The target is a CdvA-like coiled-coil domain-containing protein from the Asgard group of archaea. The site is almost entirely helical, with many acidic side chains alongside some basic and aromatic ones. The binder is a 72-residue miniprotein. All structures and binding outcomes here come from computation, not measurement.

Target sequence: MQELFGFGTDIREVKRVLKEVYYTARDPETKEKTKELVADVIRLEEKVETLQSLYNSSRNARRILKDYKAKAFLEKSGRALSRRSESYRDKHHQIPAAHLAKYRATLEDHVEDVSEEIDSWVSDIENLDTTPSPPS

Starting binder: SIIARLKRRRAIRLGERVLRKSLRHGVASDEDIAEIKSLIARAAAAAPSELDAIIDELERRMDRYYARLEQQ

In silico complex, binder last:
């Protein structure tokens, strides 16, 4: 059974890196916003687990995810999210807190994009599962 | 087919996301915005065989968005 190819590993790494920023941030806003971002990454991790379960148990899921090239999308996204989390952490140690928002915003936007894409895939799989099977 | 219908929906959703991001942060020219809107319109009307190419172009535009955002 095929797995989602390192995305889970990348997301766990993103979570670890962001928790480091949370633990070491002295600025209340940075600490609060990073905590919110950790929560978003945890929810993303949960979505990936759901997607993996569907992939393992549903032919329609495997069909949709193959057609959408979901494996390649997730592999690319995981590498980019990991890189962005490291950049945010590095900047957190190097520049004043007032200047961190744009680095955090890029990461927030990307987490949102991946989360939305996974949600849409799950929705499409569920729609196919509730539709009479087409001849194939 | 149901798969083609789902792929069209996905292309439109991706296009709308690219447009929303490009407008939110102001990193796209008026020409970029018009081109993204054109891709959305094409996704709504294209033959199923064209949807992969439209999705690929929208993904390249999302990559360009992030590259520009990171360069600010």
């Amino acid at each position: 059974m095929q797995e989602l190819f390192g995305f889970g590993t990348d997301i766990r790494e993103v979570k670890r890196v962001l928790k480091e920023v949370y633990y070491t941030a002295r600025d209340p806003e940075t600490k609060e916003k990073t905590k919110e971002l950790v929560a978003d990454v945890i929810r993303l991790e949960e979505k990936v687990e759901t997607l993996q379960s569907l992939y393992n148990s549903s032919r329609n899921a495997r069909r949709i995810l193959k057609d959408y090239k979901a494996k390649a999308f997730l592999e690319k996204s995981g590498r980019a999210l990991s890189r962005r989390s490291e950049s945010y952490r590095d900047k957190h140690h190097q520049i004043p807190a007032a200047h961190l928002a744009k680095y955090r915003a890029t990461l927030e936007d990307h987490v949102e994009d991946v989360s939305e894409e996974i949600d849409s895939w799950v929705s499409d799989i569920e729609n196919l599962d509730t539709t009479p099977s087409p001849p194939s | 087919s149901i798969i083609a219908r789902l792929k069209r929906r996905r292309a439109i959703r991706l296009g709308e996301r690219v447009l929303r991001k490009s407008l939110r942060h102001g990193v796209a020219s008026d020409e970029d915005i018009a081109e993204i809107k054109s891709l959305i319109a094409r996704a709504a009307a294209a033959a199923p065989s064209e949807l992969d190419a439209i999705i690929d172009e929208l993904e390249r535009r999302m990559d360009r968005y992030y590259a520009r955002l990171e360069q600010q």

Every mutation is in the binder. Each mutant is compared with the parent sequence, meaning the best design so far.

Is it correct to say that the Lys37Arg mutant outperforms the parent sequence in binding the target?

Prediction: Incorrect; performance is on par. Neither lysine nor arginine at this helix 2 position keeps a lasting contact with the target, and the charge is unchanged. The parent sequence stays.

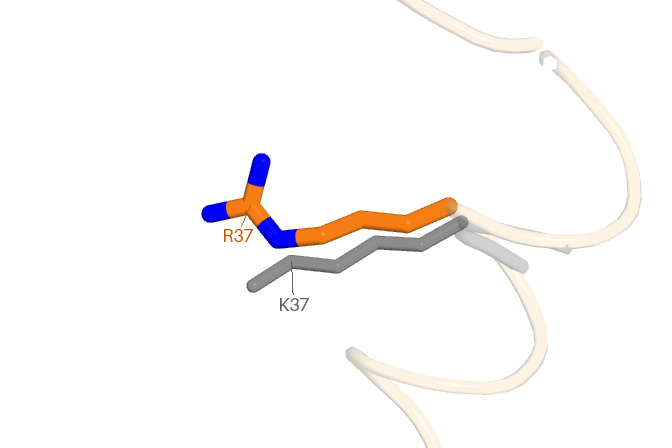
Lys37Arg, with the old side chain gray and the new one orange; target residues, blue in these close-ups, are too distant to appear. Here and below, any dashes link polar atoms that lie close in one sampled model; the text follows the consensus of the predictions, so the two can differ.

Does pairing Ile3Arg with Leu6Gln improve the binder's affinity?

Prediction: No, affinity drops. In helix 1, Ile3 rests against target Arg63 and Leu6 against target Asp124. Arg3 instead forms a salt bridge with target Asp67, while Gln6 hydrogen-bonds to the Asp124 backbone. Binder Lys7 loses its own bridge to Asp67, and binder Ile2 leaves target Leu128. The new polar contacts apparently fail to repay these losses, and the pair is discarded.

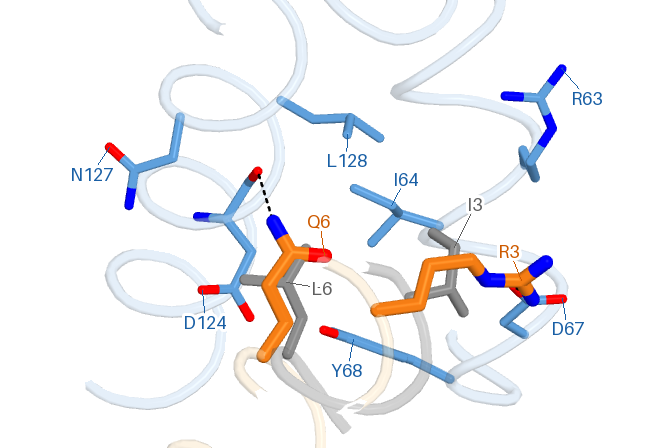
Ile3Arg and Leu6Gln near target Arg63, Asp67, Asp124 and Leu128.

Would Arg24Glu hurt the binder's grip on the target?

Prediction: Yes, it would weaken binding. Arg24, in helix 1, pairs with target Asp109 and Glu112. Glutamate holds neither and is probably repelled by them. Other contacts also go, including the hydrogen bond from binder His25 to Asp109. Arg24 stays.

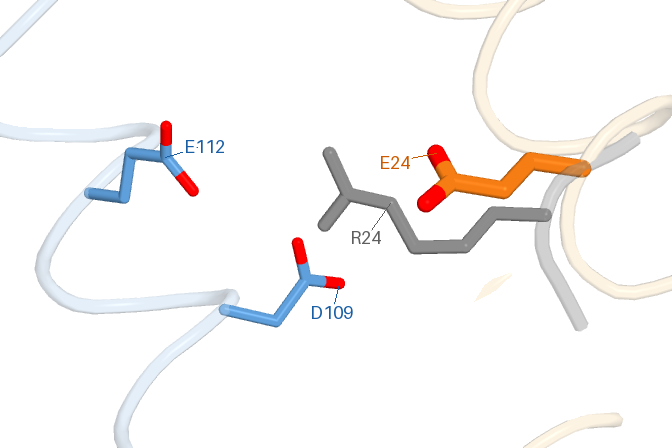
Arg24Glu with target Asp109 and Glu112.

Is it correct to say that the Arg10Glu and Asp63Asn mutant binds better than the parent sequence?

Prediction: Incorrect; it underperforms by a wide margin. In the parent, Arg10 of helix 1 lies against target Tyr68 and bridges to target Glu117, while Asp63 of helix 3 pairs with target Lys76. The mutant cannot be placed reliably on the target, so its contacts are unknown. Charge reversal beside Glu117 is a plausible cause, but the mutations are not separated. Neither is kept.

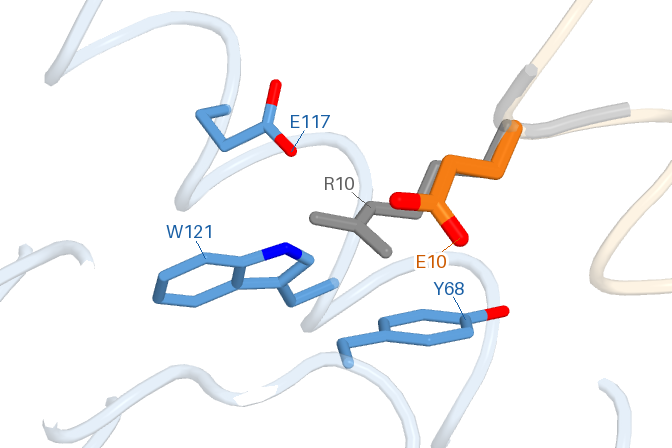
Arg10Glu with target Tyr68, Glu117 and Trp121.

Can you tell whether Asp63Ser with Glu70Ser improves affinity?

Prediction: No, affinity falls. These helix 3 acids pair with target Lys76 and Arg84, respectively, and Glu70 also leans on target Thr106. Ser63 has no stable partner, and Ser70 only grazes Arg84 and Thr106. Serine is likely too short, and lacks the charge, to replace them. The parent sequence stands.

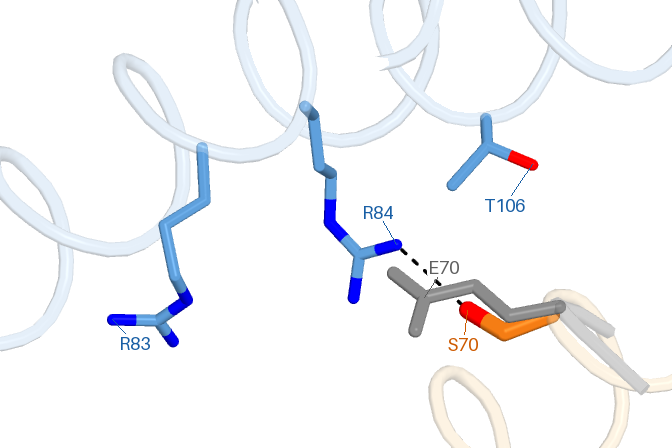
Glu70Ser with target Arg83, Arg84 and Thr106.

Would Ala41Gln with Tyr65Arg loosen the binder's hold?

Prediction: No, it would improve it. Position 41, in helix 2, stays clear of the target. In helix 3, Tyr65 hydrogen-bonds to target Asp109, whereas Arg65 forms salt bridges with Asp109 and Asp113. Neighboring binder Tyr66 settles against Asp113 and gives up its hydrogen bonds to the target backbone. A positive charge plausibly suits this acidic patch, although Gln41 may also contribute. This mutant becomes the parent sequence.

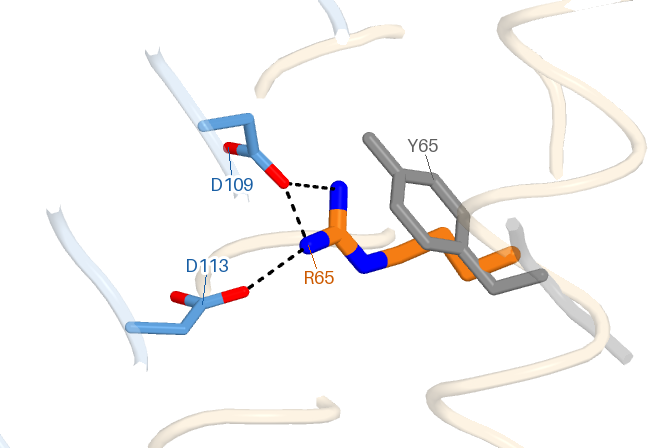
Tyr65Arg with target Asp109 and Asp113.

Is it correct to say that Lys21Asn outperforms the parent sequence?

Prediction: Incorrect; it falls far behind. Lys21 reaches from helix 1 to target Asp109, Glu112 and Asp113. The shorter, neutral asparagine engages none of them, and binder Arg65 also loses Asp113. Binder Arg17 and Arg20 pick up bridges to this cluster, but apparently cannot substitute for a lysine at its center. Lys21 is retained.

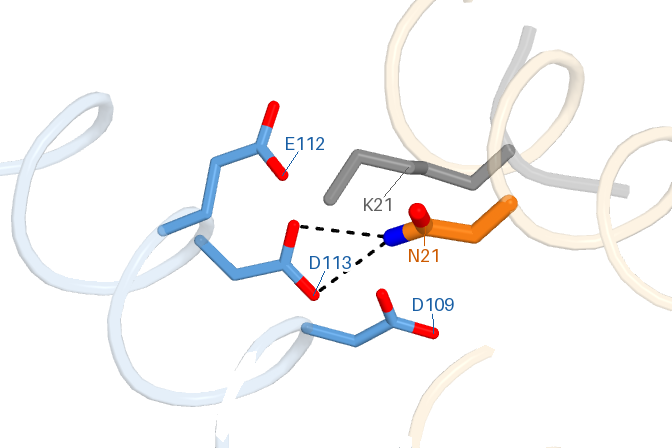
Lys21Asn with target Asp109, Glu112 and Asp113.

Does affinity improve when Arg20Asn is combined with Glu70Ser?

Prediction: No, affinity drops. Asn20, in helix 1, loses the arginine's bridge to target Glu116. Ser70 still touches target Thr106 but lets go of target Arg84, and the backbone of binder Gln72 loses its hydrogen bond to target Lys102. Either lost charge pair could explain the decline. The mutant is set aside.

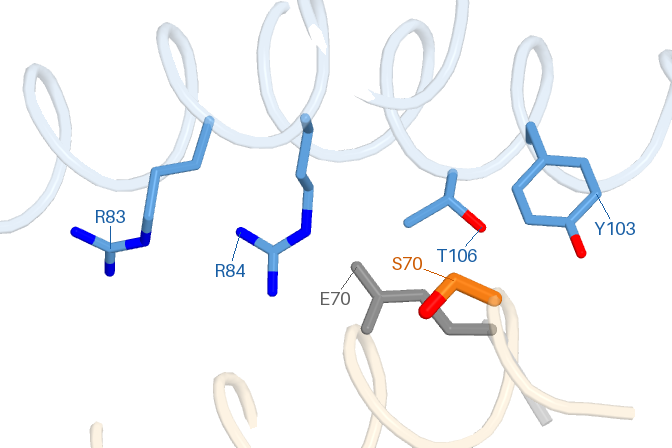
Glu70Ser with target Arg83, Arg84, Tyr103 and Thr106.

Would Arg13Tyr hurt the binder's grip?

Prediction: Yes, it would weaken binding. Arg13, in helix 1, hydrogen-bonds to target Ser120 and pairs with target Asp124. Tyrosine merely rests against Ser120, suggesting that ring contact is a poor trade for these polar interactions. Arg13 stays.

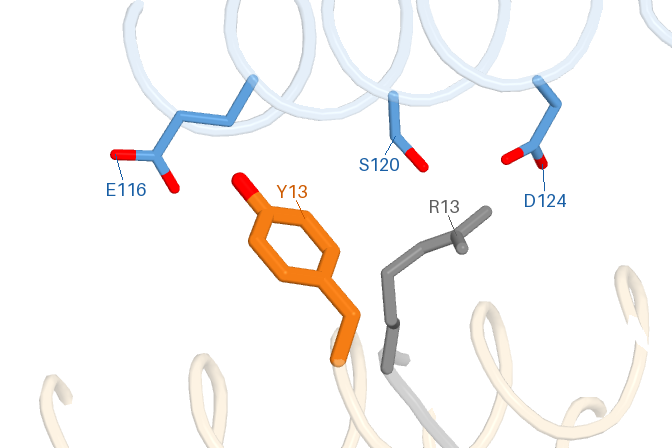
Arg13Tyr with target Glu116, Ser120 and Asp124.

Is it correct to say that Arg9Lys binds better than the parent sequence?

Prediction: Incorrect; the two are about level. In this parent, Arg9 of helix 1 only brushes target Asp124 and Asn127. Lysine makes no persistent contact but preserves the charge, so there is probably little to lose. The parent sequence is unchanged.

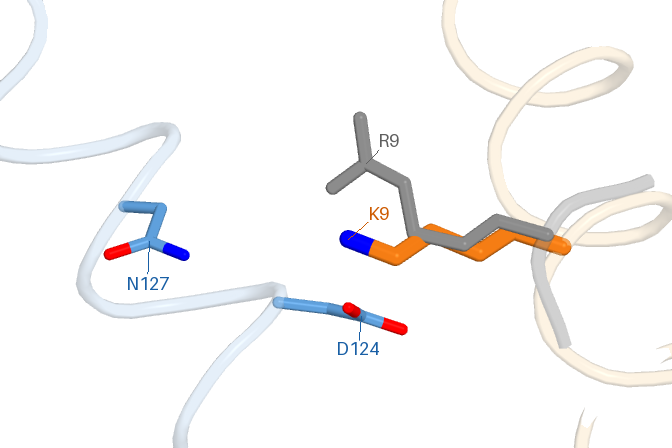
Arg9Lys with target Asp124 and Asn127.

Can you tell whether Lys7Phe with Arg65Trp raises affinity?

Prediction: No, affinity declines. In helix 1, Phe7 lies against target Asp67 and Tyr68 but cannot keep the lysine's salt bridge to Asp67. Trp65 loses the arginine's bridges to target Asp109 and Asp113, although binder Tyr66 regains its bonds to the target backbone. Aromatic rings seem poor replacements for charges facing these acids, though the cost of each is unknown. Neither is adopted.

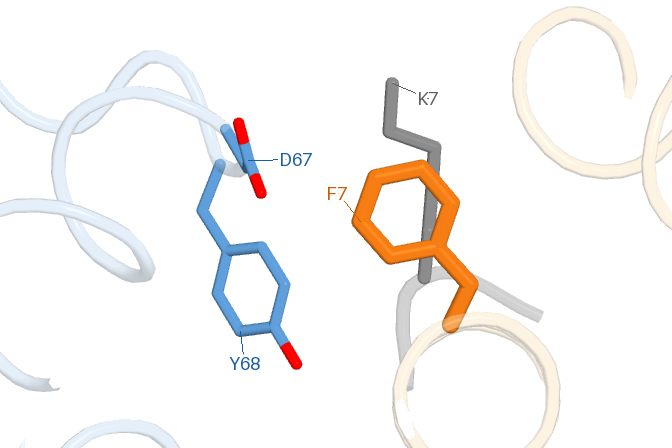
Lys7Phe with target Asp67 and Tyr68.

Would Lys37Arg with Ala47Glu weaken the binder's hold?

Prediction: No, it would improve it. Neither position 37 in helix 2 nor position 47 in a loop has a regular target partner, before or after, so the contacts do not explain the gain. Lys37Arg alone made little difference in an earlier parent, which hints at Glu47 or the combination. Both enter the parent sequence.

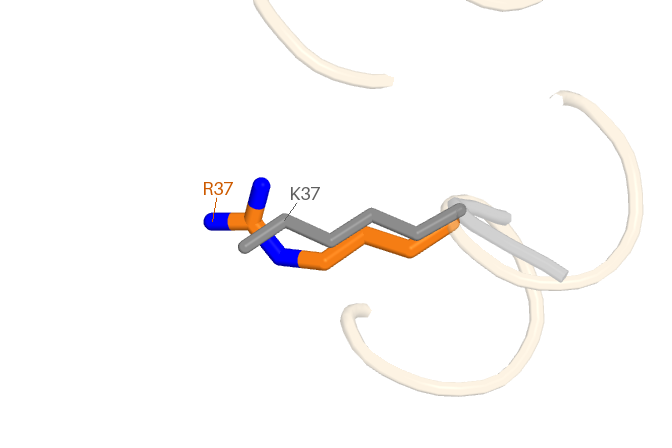
Lys37Arg, with no target residue near enough to draw.

Is it correct to say that Arg13Tyr with Arg65Ile outperforms the parent sequence?

Prediction: Incorrect; it underperforms badly. Tyr13 lies against target Glu116 and Ser120 in place of the arginine's hydrogen bond to Ser120. Ile65 abandons target Asp109 and Asp113. Binder Lys21 and Tyr66 also lose their polar links to Asp113, though binder Arg17 gains one. The drop exceeds that of Arg13Tyr alone in the previous parent, suggesting an added cost from losing Arg65. Both arginines stay.

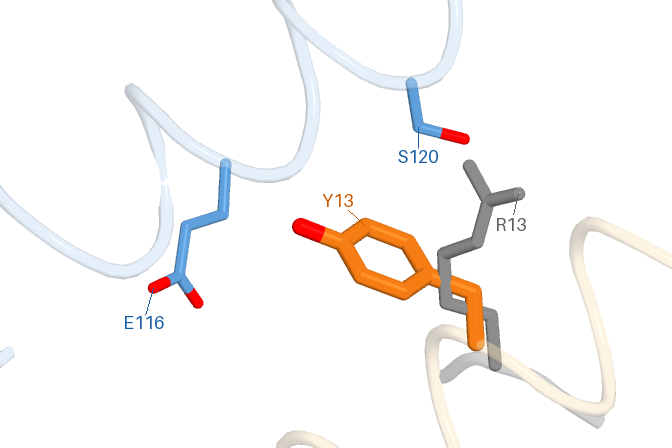
Arg13Tyr with target Glu116 and Ser120.

Does Arg10Ile with Gln72Ile improve affinity for the target?

Prediction: No, affinity drops sharply. Ile10 keeps contact with target Tyr68 but cannot bridge to target Glu117, and the link from binder Lys7 to target Asp67 also disappears. At the binder's tail, a glancing contact with target Lys102 becomes an equally faint one with Tyr103. The lost charge at position 10 is the likelier cause, although it is not tested alone. The pair is dropped.

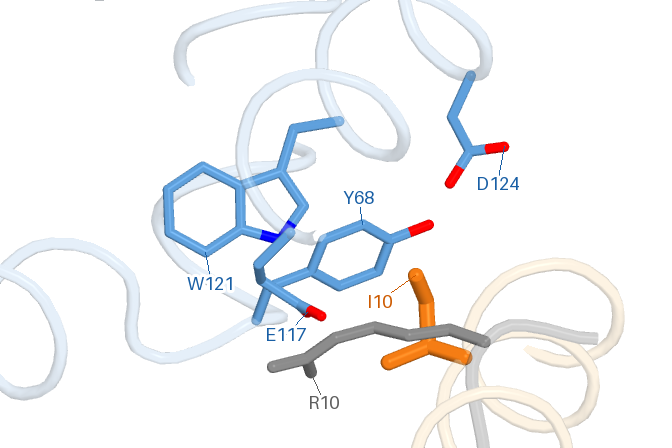
Arg10Ile with target Tyr68, Glu117, Trp121 and Asp124.

Would Glu47Ala with Arg65Tyr hurt the binder's grip?

Prediction: Yes, it would weaken binding greatly. Both mutations restore starting residues. Position 47 remains out of contact, while Tyr65 offers a hydrogen bond to target Asp109 in place of salt bridges to Asp109 and Asp113. Binder Met62 and Tyr66 also stop nestling against Asp113. This fits a preference for arginine at 65, though removing Glu47 may share the blame. The parent sequence stands.

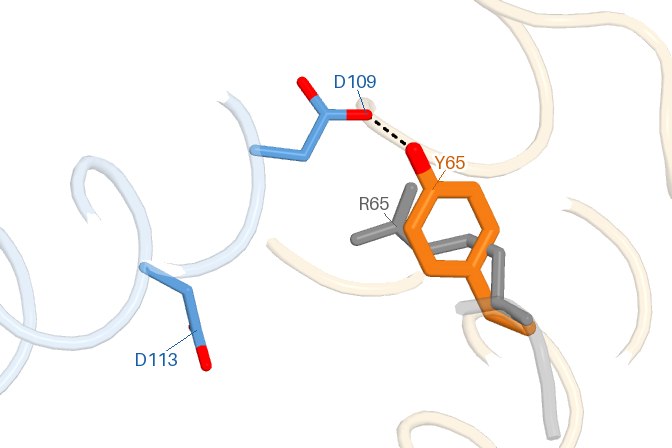
Arg65Tyr with target Asp109 and Asp113.

Is it correct to say that His25Gln binds better than the parent sequence?

Prediction: Correct; it outperforms the parent. Both side chains hydrogen-bond from helix 1 to target Asp109. Binder Lys21 gains close contact with target Asp113, while binder Arg24 loses its bridge to target Glu112. Flexible glutamine may fit this crowded patch more easily, but the contacts give no clear explanation. This mutant becomes the parent sequence.

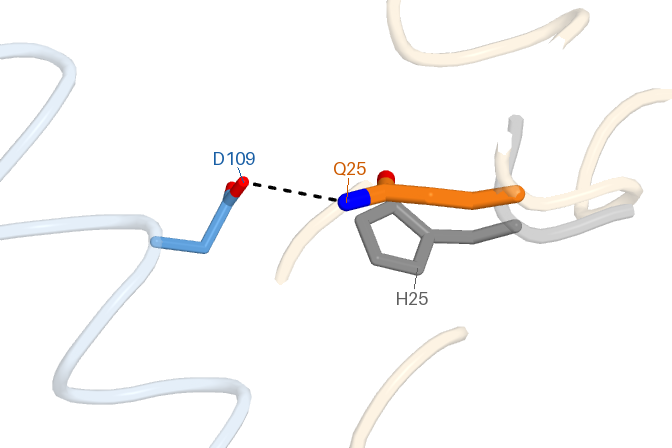
His25Gln with target Asp109.

Can you tell whether Glu59Arg with Glu70Pro improves affinity?

Prediction: No, affinity drops. In helix 3, Arg59 keeps the glutamate's contact with target Phe73 and adds a bridge to target Glu117. Pro70 loses everything Glu70 provides: the bridge to target Arg84, a backbone hydrogen bond to target Lys102, and contact with target Tyr103 and Thr106. Proline may also distort the helix end, and could mask any benefit from Arg59. Neither is kept.

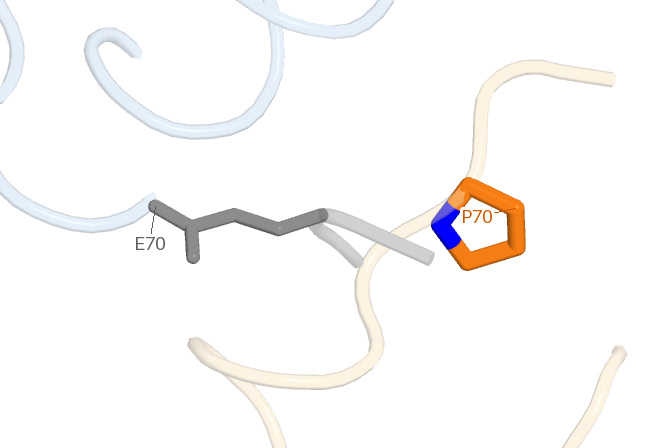
Glu70Pro, with the old binder overlaid on the new pose and no target residue near enough to draw.

The best design overall carries His25Gln, Lys37Arg, Ala41Gln, Ala47Glu and Tyr65Arg. It is predicted to bind far better than the starting binder, and its interface is modelled with confidence.

Final binder: SIIARLKRRRAIRLGERVLRKSLRQGVASDEDIAEIRSLIQRAAAAEPSELDAIIDELERRMDRRYARLEQQ

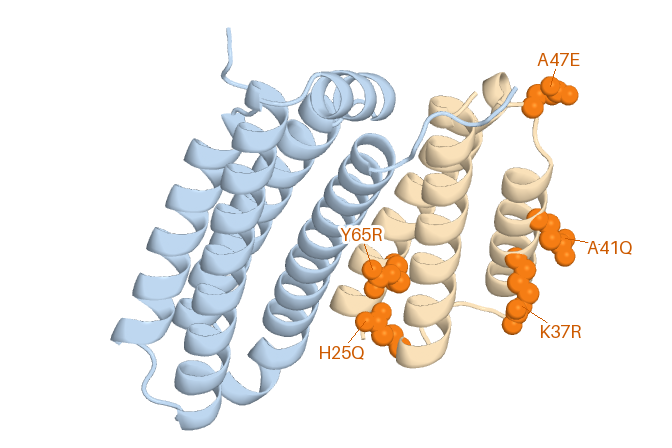
The final complex, with the target pale blue, the binder pale orange and side chains that differ from the start as orange spheres.

Against this target, the predictions favor long, positive side chains facing the acidic surface. Binder Lys21 and Arg65 meet the cluster around target Asp109 and Asp113, supported by a hydrogen-bonding Gln25 and an aromatic Tyr66. Along helix 1, binder Lys7 pairs with target Asp67, Arg10 with Glu117, Arg13 with Ser120 and Asp124, and Arg17 with Glu116 and Glu117. The evidence is most direct for Lys21 and Arg13, each mutated alone, while Arg17 and Tyr66 are untested.

The predictions also favor binder acids at 63 and 70, opposite target Lys76 and Arg84, and hydrophobic residues at 3 and 6, although these are only changed in pairs. Position 9 accepts either arginine or lysine, and Arg37, Gln41 and Glu47 are carried along without a direct interface role. The changes to avoid are acids facing the target's acidic patches, as at binder position 24, neutral or aromatic replacements for the central salt bridges, and serine or proline at binder position 70.